# Designing a minibinder against a lactoylglutathione lyase family enzyme

The target is a catechol 2,3-dioxygenase-like lactoylglutathione lyase family enzyme from Actinomycetes.

Target sequence: MNHFTSIHTVGIPVADQDRALAFYTNTLGLTLLSDTPLPQLAGRWIVLTTGAGASLALTPAADGEPVGRDTGVRLGTTDAAAAHAALGDAAGDLLAWPGVPPMFSFTDPDGNTLYVVQD

Starting binder sequence: LSEEDRREYRRLFARLAEKAVRKEISERAARKARRSIKTMFLFSVVPRRELRQIFLEGFEDLRAEVPAEKIDPDRAVEVLRRFGEKN

This is the structural model for those sequences.
Amino acid sequence: MNHFTSIHTVGIPVADQDRALAFYTNTLGLTLLSDTPLPQLAGRWIVLTTGAGASLALTPAADGEPVGRDTGVRLGTTDAAAAHAALGDAAGDLLAWPGVPPMFSFTDPDGNTLYVVQD
Amino acid sequence: LSEEDRREYRRLFARLAEKAVRKEISERAARKARRSIKTMFLFSVVPRRELRQIFLEGFEDLRAEVPAEKIDPDRAVEVLRRFGEKN
Repeated sequence: MNHFTSIHTVGIPVADQDRALAFYTNTLGLTLLSDTPLPQLAGRWIVLTTGAGASLALTPAADGEPVGRDTGVRLGTTDAAAAHAALGDAAGDLLAWPGVPPMFSFTDPDGNTLYVVQD
Repeated sequence: LSEEDRREYRRLFARLAEKAVRKEISERAARKARRSIKTMFLFSVVPRRELRQIFLEGFEDLRAEVPAEKIDPDRAVEVLRRFGEKN
């Protein structure tokens, strides 16, 4: 029996939430859903969406919490080449090889790795 | 995997491996190339054993075309260890 309905939110720890917010909204074009204080962590609860699926949360990295990790997050797109161009220097190679759709990796300002895959 | 598809994998691995190991390539660009090779290993539908074999063939193509003195030996060892070994 499946007790779950969705993947609700995926957290991405970041060292500088203002810098990360600017990247994810301005460069990636994601929509900001909320930006509220997290007093217990001296940070903010920042939630972003592509318009569908799980939300992304930019969480404040605790002291000693690593950033710059492979998040495994794969963002879907209708046009990988256009997304690749928009990400510029943050993006790795735009890859196309047999048996998979076009895709590439990119890094956010804290060095976290994410991926883009064409639907 | 068709022979045409296999050649495409091999060519791409050779190109990415060259970017990852040439001395004149910046460290930033070499890291991007290594990340691209990793992306292929993470997301290809080809079994890992076969993919590793194709990678090694692409790496040999690189060694045949690029003079040895233009290859950074530390970079080459690292790339082969990460992508050419079982594990």

All structures and binding outcomes here are computed predictions, not measurements.

## The Trp97 loop and the Tyr115 strand

What does Tyr9→Val + Phe43→Met do to the starting binder?

Result: Computed binding goes down. Tyr9, on binder helix 1, packs and hydrogen-bonds against the target's Trp97 and Pro98, while Phe43, on helix 2, rests on the target's Arg74, Met103 and Tyr115. The mutant cannot be placed reliably, perhaps because it loses broad aromatic surface. The starting design stays.

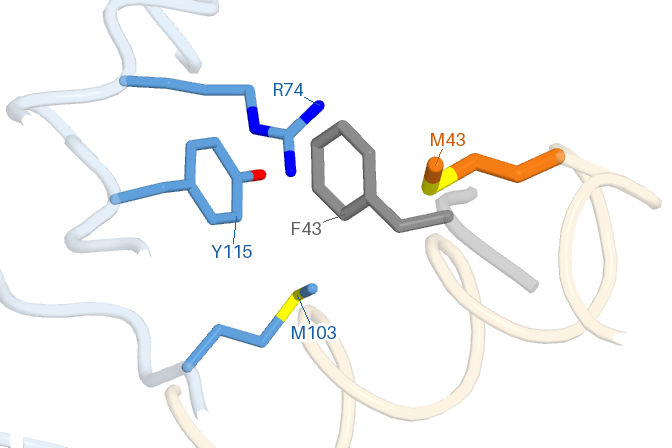
Phe43→Met on the earlier pose near target Arg74, Met103 and Tyr115, with the old side chain gray, the new orange and target residues blue. Only one of the repeated predictions is pictured each time, with dashes for its possible hydrogen bonds; the text goes by what most predictions agree on, which may be fewer bonds.

How does the starting design respond to Arg28→Lys + Ser44→Tyr?

Result: This is expected to be a weaker binder, with an uncertain pose. Arg28 on helix 2 forms a salt bridge with the target's Asp89, and Ser44, in a binder loop, hydrogen-bonds to target Trp97. Lysine keeps the charge with less reach, and tyrosine may crowd the serine's site.

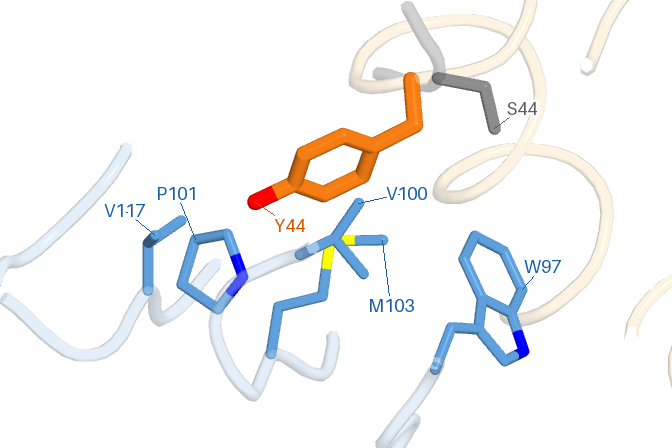
Ser44→Tyr with target Trp97, Val100 and Met103.

What follows from Tyr9→Trp + Met40→Ile?

Result: Computed binding goes up sharply, making this the best design so far. Trp9 gives up tyrosine's hydrogen bond to target Trp97, but keeps the packing and the bond to Pro98's backbone, and also reaches Val100. On helix 2, Ile40 touches target Leu95 as well as Trp97. The binder's Phe13 and Leu16 join in against Trp97, while some packing on target Leu95 and Asp93 is lost. Together, the mutations probably enclose this hydrophobic loop more snugly.

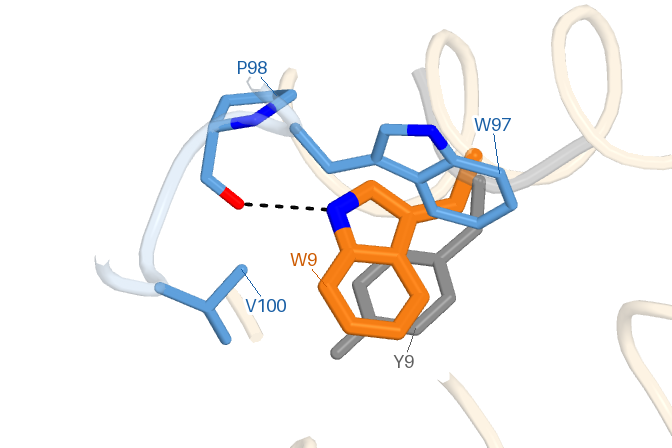
Tyr9→Trp with target Trp97, Pro98 and Val100.

With Trp9 and Ile40 in place, how does Phe13→Asn + Leu42→Trp fare?

Result: A much weaker binder is expected, and no dependable pose emerges. Phe13 on helix 1 lies against the target's Trp97, and Leu42 on helix 2 against its Tyr115. Asparagine removes hydrophobic surface, while tryptophan may be too bulky. The mutations are dropped.

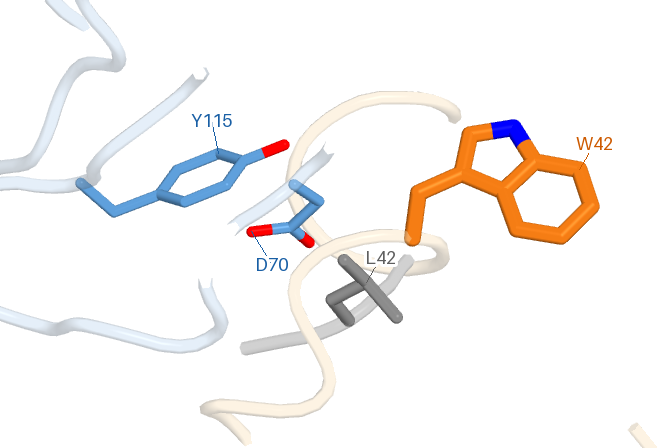
Leu42→Trp with target Asp70 and Tyr115.

## Around Pro98 and the acidic loops

What happens with Glu8→Arg + Lys32→Arg + Ser44→Arg?

Result: Computed binding goes down steeply. In the best design so far, Glu8 on helix 1 touches target Pro98, Lys32 on helix 2 pairs with Asp89, and Ser44 grazes Val100. Added positive charge might seem to suit an acidic target, but positions 8 and 44 face nonpolar residues. Without a trustworthy pose, the cause stays open.

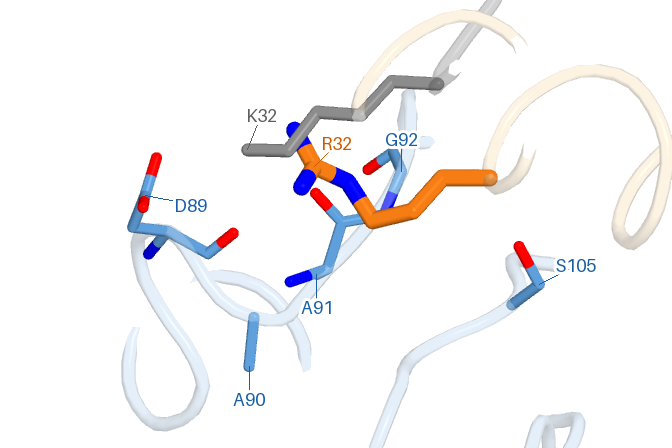
Lys32→Arg on the earlier pose, with target Asp89, Ala91 and Gly92.

How does Asp5→Gln + Lys38→Arg compare with the best design so far?

Result: It is expected to bind far more weakly, with no settled pose. Asp5 on helix 1 rests on the target's Pro98, and Lys38 on helix 2 makes a salt bridge with its Asp70. Arginine could in principle keep that bridge, so the contacts do not explain the drop.

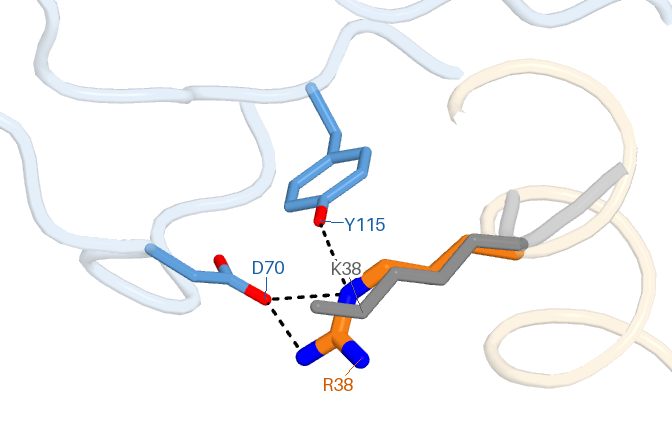
Lys38→Arg with target Asp70 and Tyr115.

What is the effect of Asp5→Thr + Phe13→Ile + Ile40→Leu?

Result: Computed binding goes down a long way, and the pose is unreliable. Besides altering the contact with target Pro98, this design reshapes the binder's packing on Trp97 and Leu95. Positions 13 and 40 remain hydrophobic, so shape may matter there, although Thr5 could also be responsible.

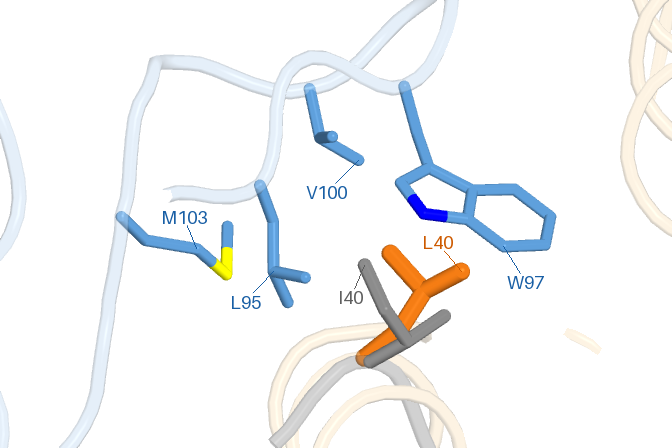
Ile40→Leu with target Leu95, Trp97 and Met103.

Where does Leu12→Asn + Lys32→Asn + Arg35→Glu lead?

Result: A stronger binder is expected, and it becomes the best design so far. On helix 1, Asn12 touches target Trp97 as leucine did. Asn32 trades the salt bridge with target Asp89 for a hydrogen bond to Ala91's backbone and packing on Gly92. On helix 2, Glu35 only brushes target Ser105 and Thr113, while the binder's Arg31 hydrogen-bonds to Thr107, which Arg35 used to touch. The Asp89 bridge appears dispensable, though no single mutation can be credited.

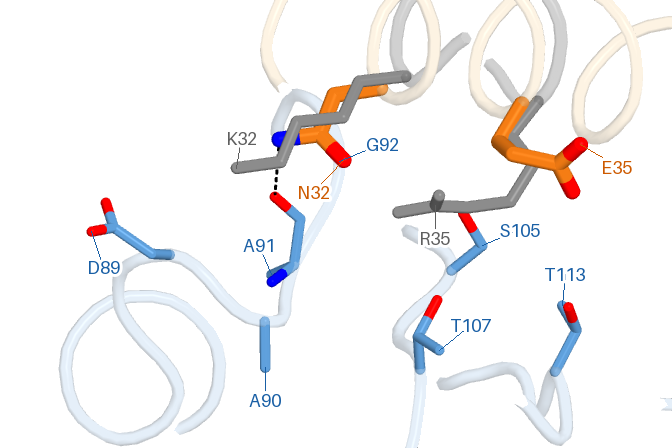
Lys32→Asn + Arg35→Glu with target Asp89, Ala91, Gly92, Ser105 and Thr107.

## From Asp93 to Met103

Starting from this design, what does Phe13→Tyr + Lys19→Gln + Ser36→Tyr do?

Result: Computed binding goes down heavily, leaving the placement in doubt. Lys19 on helix 1 has a salt bridge to target Asp93 that neutral glutamine cannot make. Ser36 on helix 2 sits against Asp93's backbone and Leu95, where tyrosine may not fit. Tyr13 also brings a hydroxyl to the hydrophobic cluster around target Trp97.

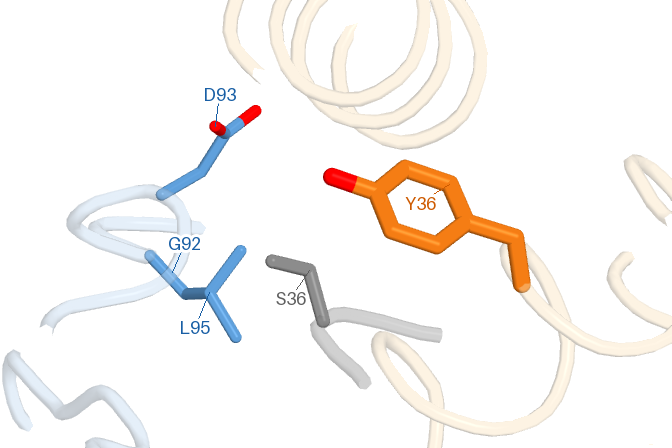
Ser36→Tyr on the earlier pose, with target Gly92, Asp93 and Leu95.

What comes of Asn32→Asp + Thr39→Tyr?

Result: This design is expected to be a much weaker binder, and it adopts a different pose. Asp32 leaves target Ala91 and Gly92 to hydrogen-bond with Ser105 and Tyr115. Thr39, on helix 2, rests on target Leu95 and Met103, whereas Tyr39 also reaches Val100, Pro101 and Val117. The larger ring, or a negative charge near the acidic loop, may displace the binder. Extra contacts need not mean a better fit.

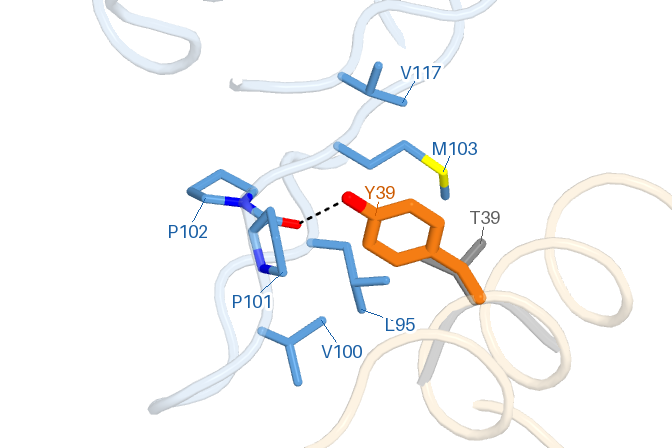
Thr39→Tyr with the old binder laid onto the new pose, showing target Leu95, Val100, Pro101 and Met103.

How does the best design so far take Trp9→Phe + Asn12→Glu?

Result: Computed binding goes down markedly, with no convincing pose. Phenylalanine is smaller than tryptophan and lacks the ring NH that can hydrogen-bond to the backbone of target Pro98. Glu12 places a charge beside target Trp97. Either could disturb the packing on this loop.

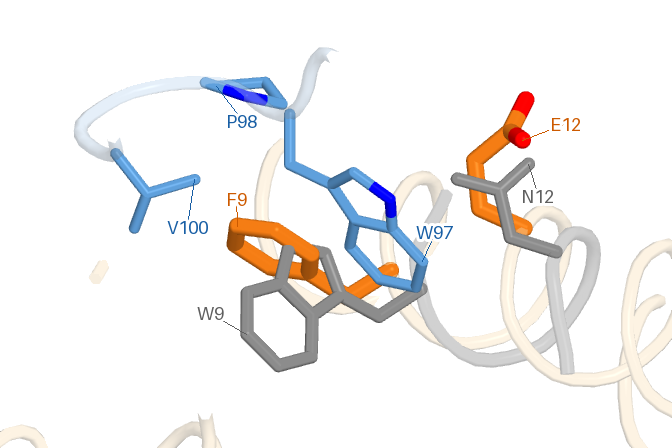
Trp9→Phe + Asn12→Glu with target Trp97, Pro98 and Val100.

What changes with Asn32→Arg + Val66→Leu?

Result: Computed binding goes up, and this is now the best design so far. Arg32 keeps the contacts with target Ala91 and Gly92 and adds a salt bridge to Asp93, while the binder's Lys19 loses its bridge and Arg31 releases target Thr107. Binder Ser36 switches its hydrogen bond from Asp93's backbone to its side chain. Position 66, in a loop, has no lasting target contact before or after. Arg32 is the likelier contributor, but it is not tested alone, and its earlier appearance in a weaker design suggests that context matters.

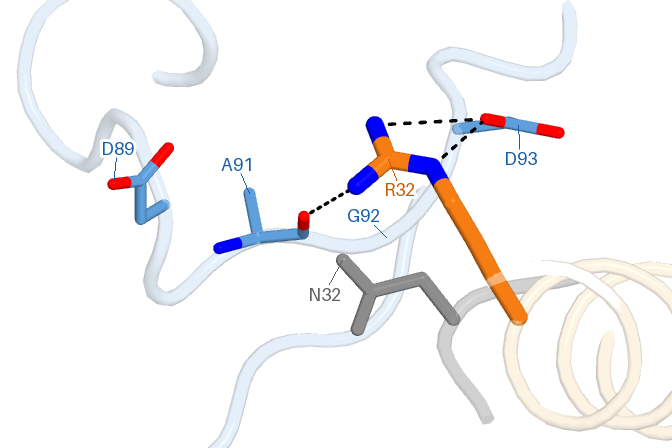
Asn32→Arg with target Asp89, Ala91, Gly92 and Asp93.

## The faces of the two helices

With Arg32 and Leu66 carried forward, what does Trp9→Met + Arg28→Tyr do?

Result: The mutant is expected to be a far weaker binder and has no well-defined pose. Arg28 now only skims target Asp89, whereas Trp9 spans Trp97, Pro98 and Val100. Exchanging that rigid ring for flexible methionine is the more plausible cause.

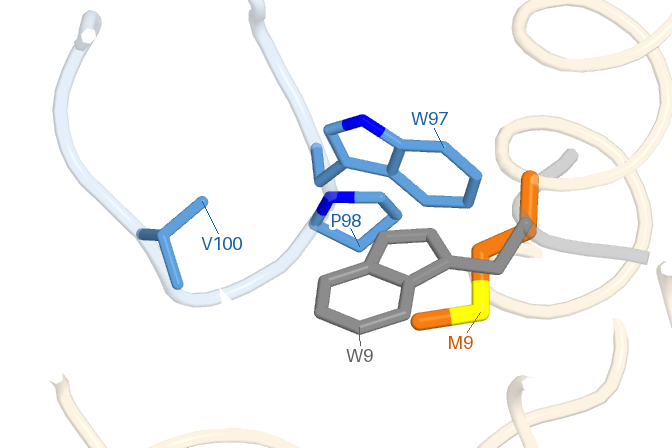
Trp9→Met with target Trp97, Pro98 and Val100.

What about Glu35→Asp + Lys38→Asp?

Result: Computed binding goes down sharply, and the pose is uncertain. Glu35 has little contact to lose, but Lys38 pairs with the target's Asp70. Reversing that charge probably turns attraction into repulsion.

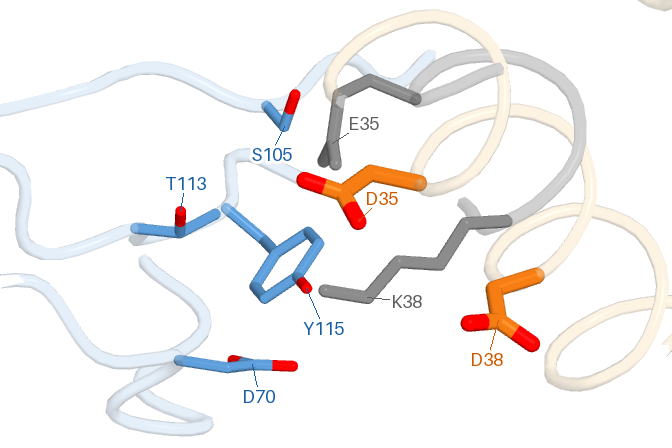
Glu35→Asp + Lys38→Asp with target Asp70, Ser105, Thr113 and Tyr115.

How does Phe13→Tyr + Ser36→Gly fare?

Result: Again a much weaker binder is expected, without a reliable pose. Glycine lacks the hydroxyl with which Ser36 bonds to target Asp93, offers less surface to Leu95 and may loosen helix 2. Tyr13, beside target Trp97, could share the blame.

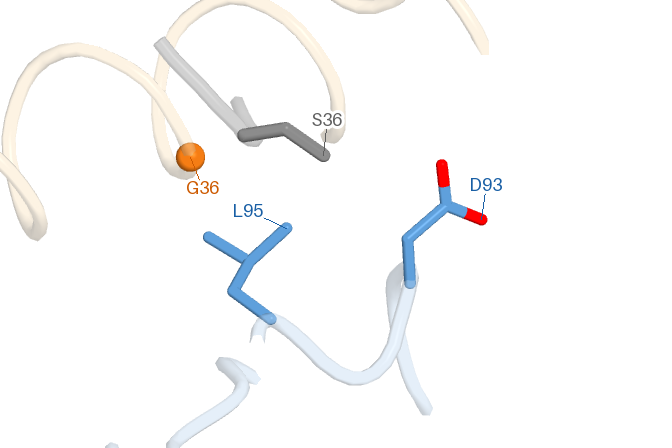
Ser36→Gly with target Asp93 and Leu95.

What is the outcome of Arg32→Phe + Lys38→His + Phe43→Gln?

Result: Computed binding goes down greatly, and the binder cannot be placed with confidence. Phenylalanine cannot pair with target Asp93, and mostly neutral histidine is a poor partner for Asp70. Glutamine removes the ring that lies on the target's Arg74, Met103 and Tyr115. The separate costs are unknown.

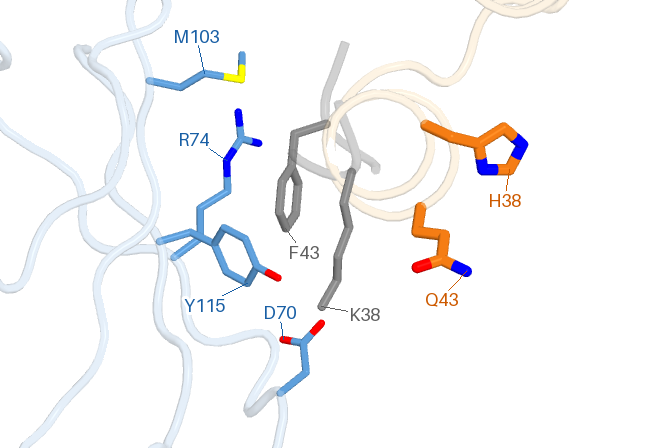
Phe43→Gln + Lys38→His on the earlier pose, with target Asp70, Arg74, Met103 and Tyr115.

What happens when the mutations are Arg32→Ile + Phe43→Met?

Result: This design is expected to bind much more weakly, with a doubtful pose. Isoleucine offers neither a charge for target Asp93 nor a side-chain hydrogen bond for Ala91. Methionine keeps position 43 hydrophobic, but may not match a flat ring against target Arg74 and Tyr115.

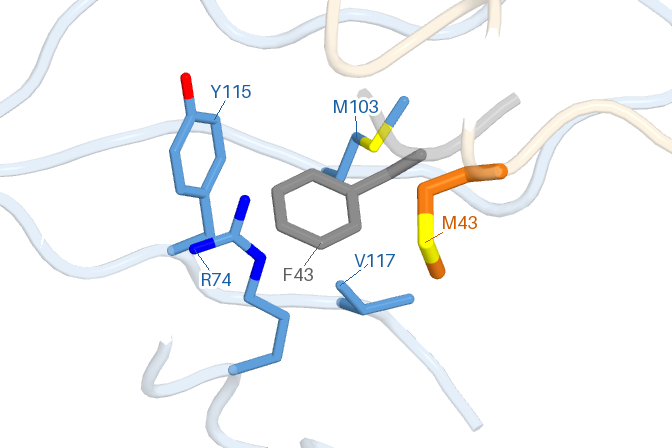
Phe43→Met with target Arg74, Met103 and Tyr115.

## The binder's loops

What does Ile25→Ser + Val45→Gly do to the best design so far?

Result: Computed binding goes up, and both mutations are kept. Neither loop position contacts the target consistently, before or after, and the binder's Phe43 loses its packing on target Met103. The contacts do not explain the gain, though smaller loop residues might let the helices settle more easily.

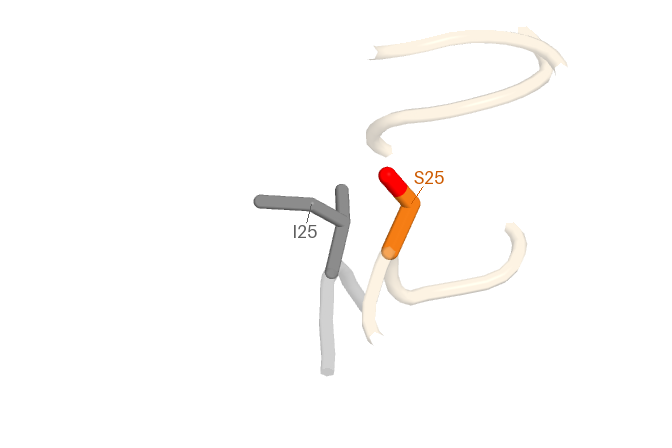
Ile25→Ser, with no target residue close enough to be drawn.

## What the target wants from a binder

That design is the best overall. It has a confidently predicted interface and is expected to be a far stronger binder than the starting sequence.

Final binder sequence: LSEEDRREWRRNFARLAEKAVRKESSERAARRARESIKTIFLFSGVPRRELRQIFLEGFEDLRAELPAEKIDPDRAVEVLRRFGEKN

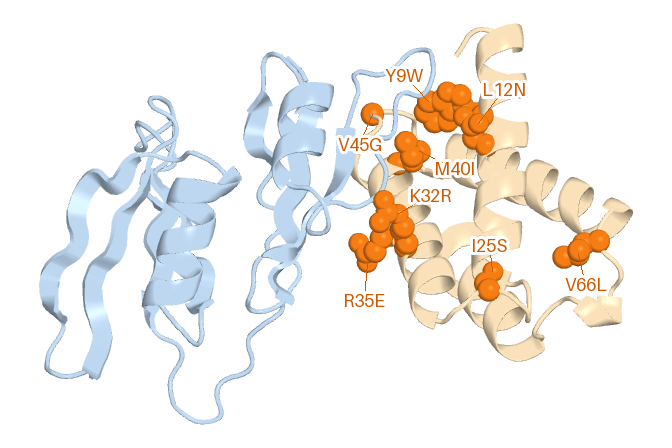
The final complex, with the target pale blue, the binder pale orange and side chains that differ from the start as orange spheres.

The predictions favor a close hydrophobic fit around the target's Leu95, Trp97, Pro98 and Val100. On the binder, this means tryptophan at position 9, supported by Phe13, Leu16 and Ile40, with Asp5, Glu8 and Asn12 at the edge.

Along helix 2, they favor positive side chains facing the target's aspartates: Arg32 for Asp93, and Lys38 for Asp70, with Lys38 also hydrogen-bonding to target Tyr115. Small residues suit the positions between and beside them, with Ser36 against target Asp93 and Leu95, and Thr39 against Leu95, Met103 and Tyr115. An aromatic Phe43 covers target Arg74 and Tyr115.

The predictions disfavor shrinking Trp9, replacing Phe13 or Phe43, adding bulk at 36 or 39, and putting acidic or hydrophobic residues at 32 or an acidic one at 38. Because every design changes several residues together, each of these preferences is an inference.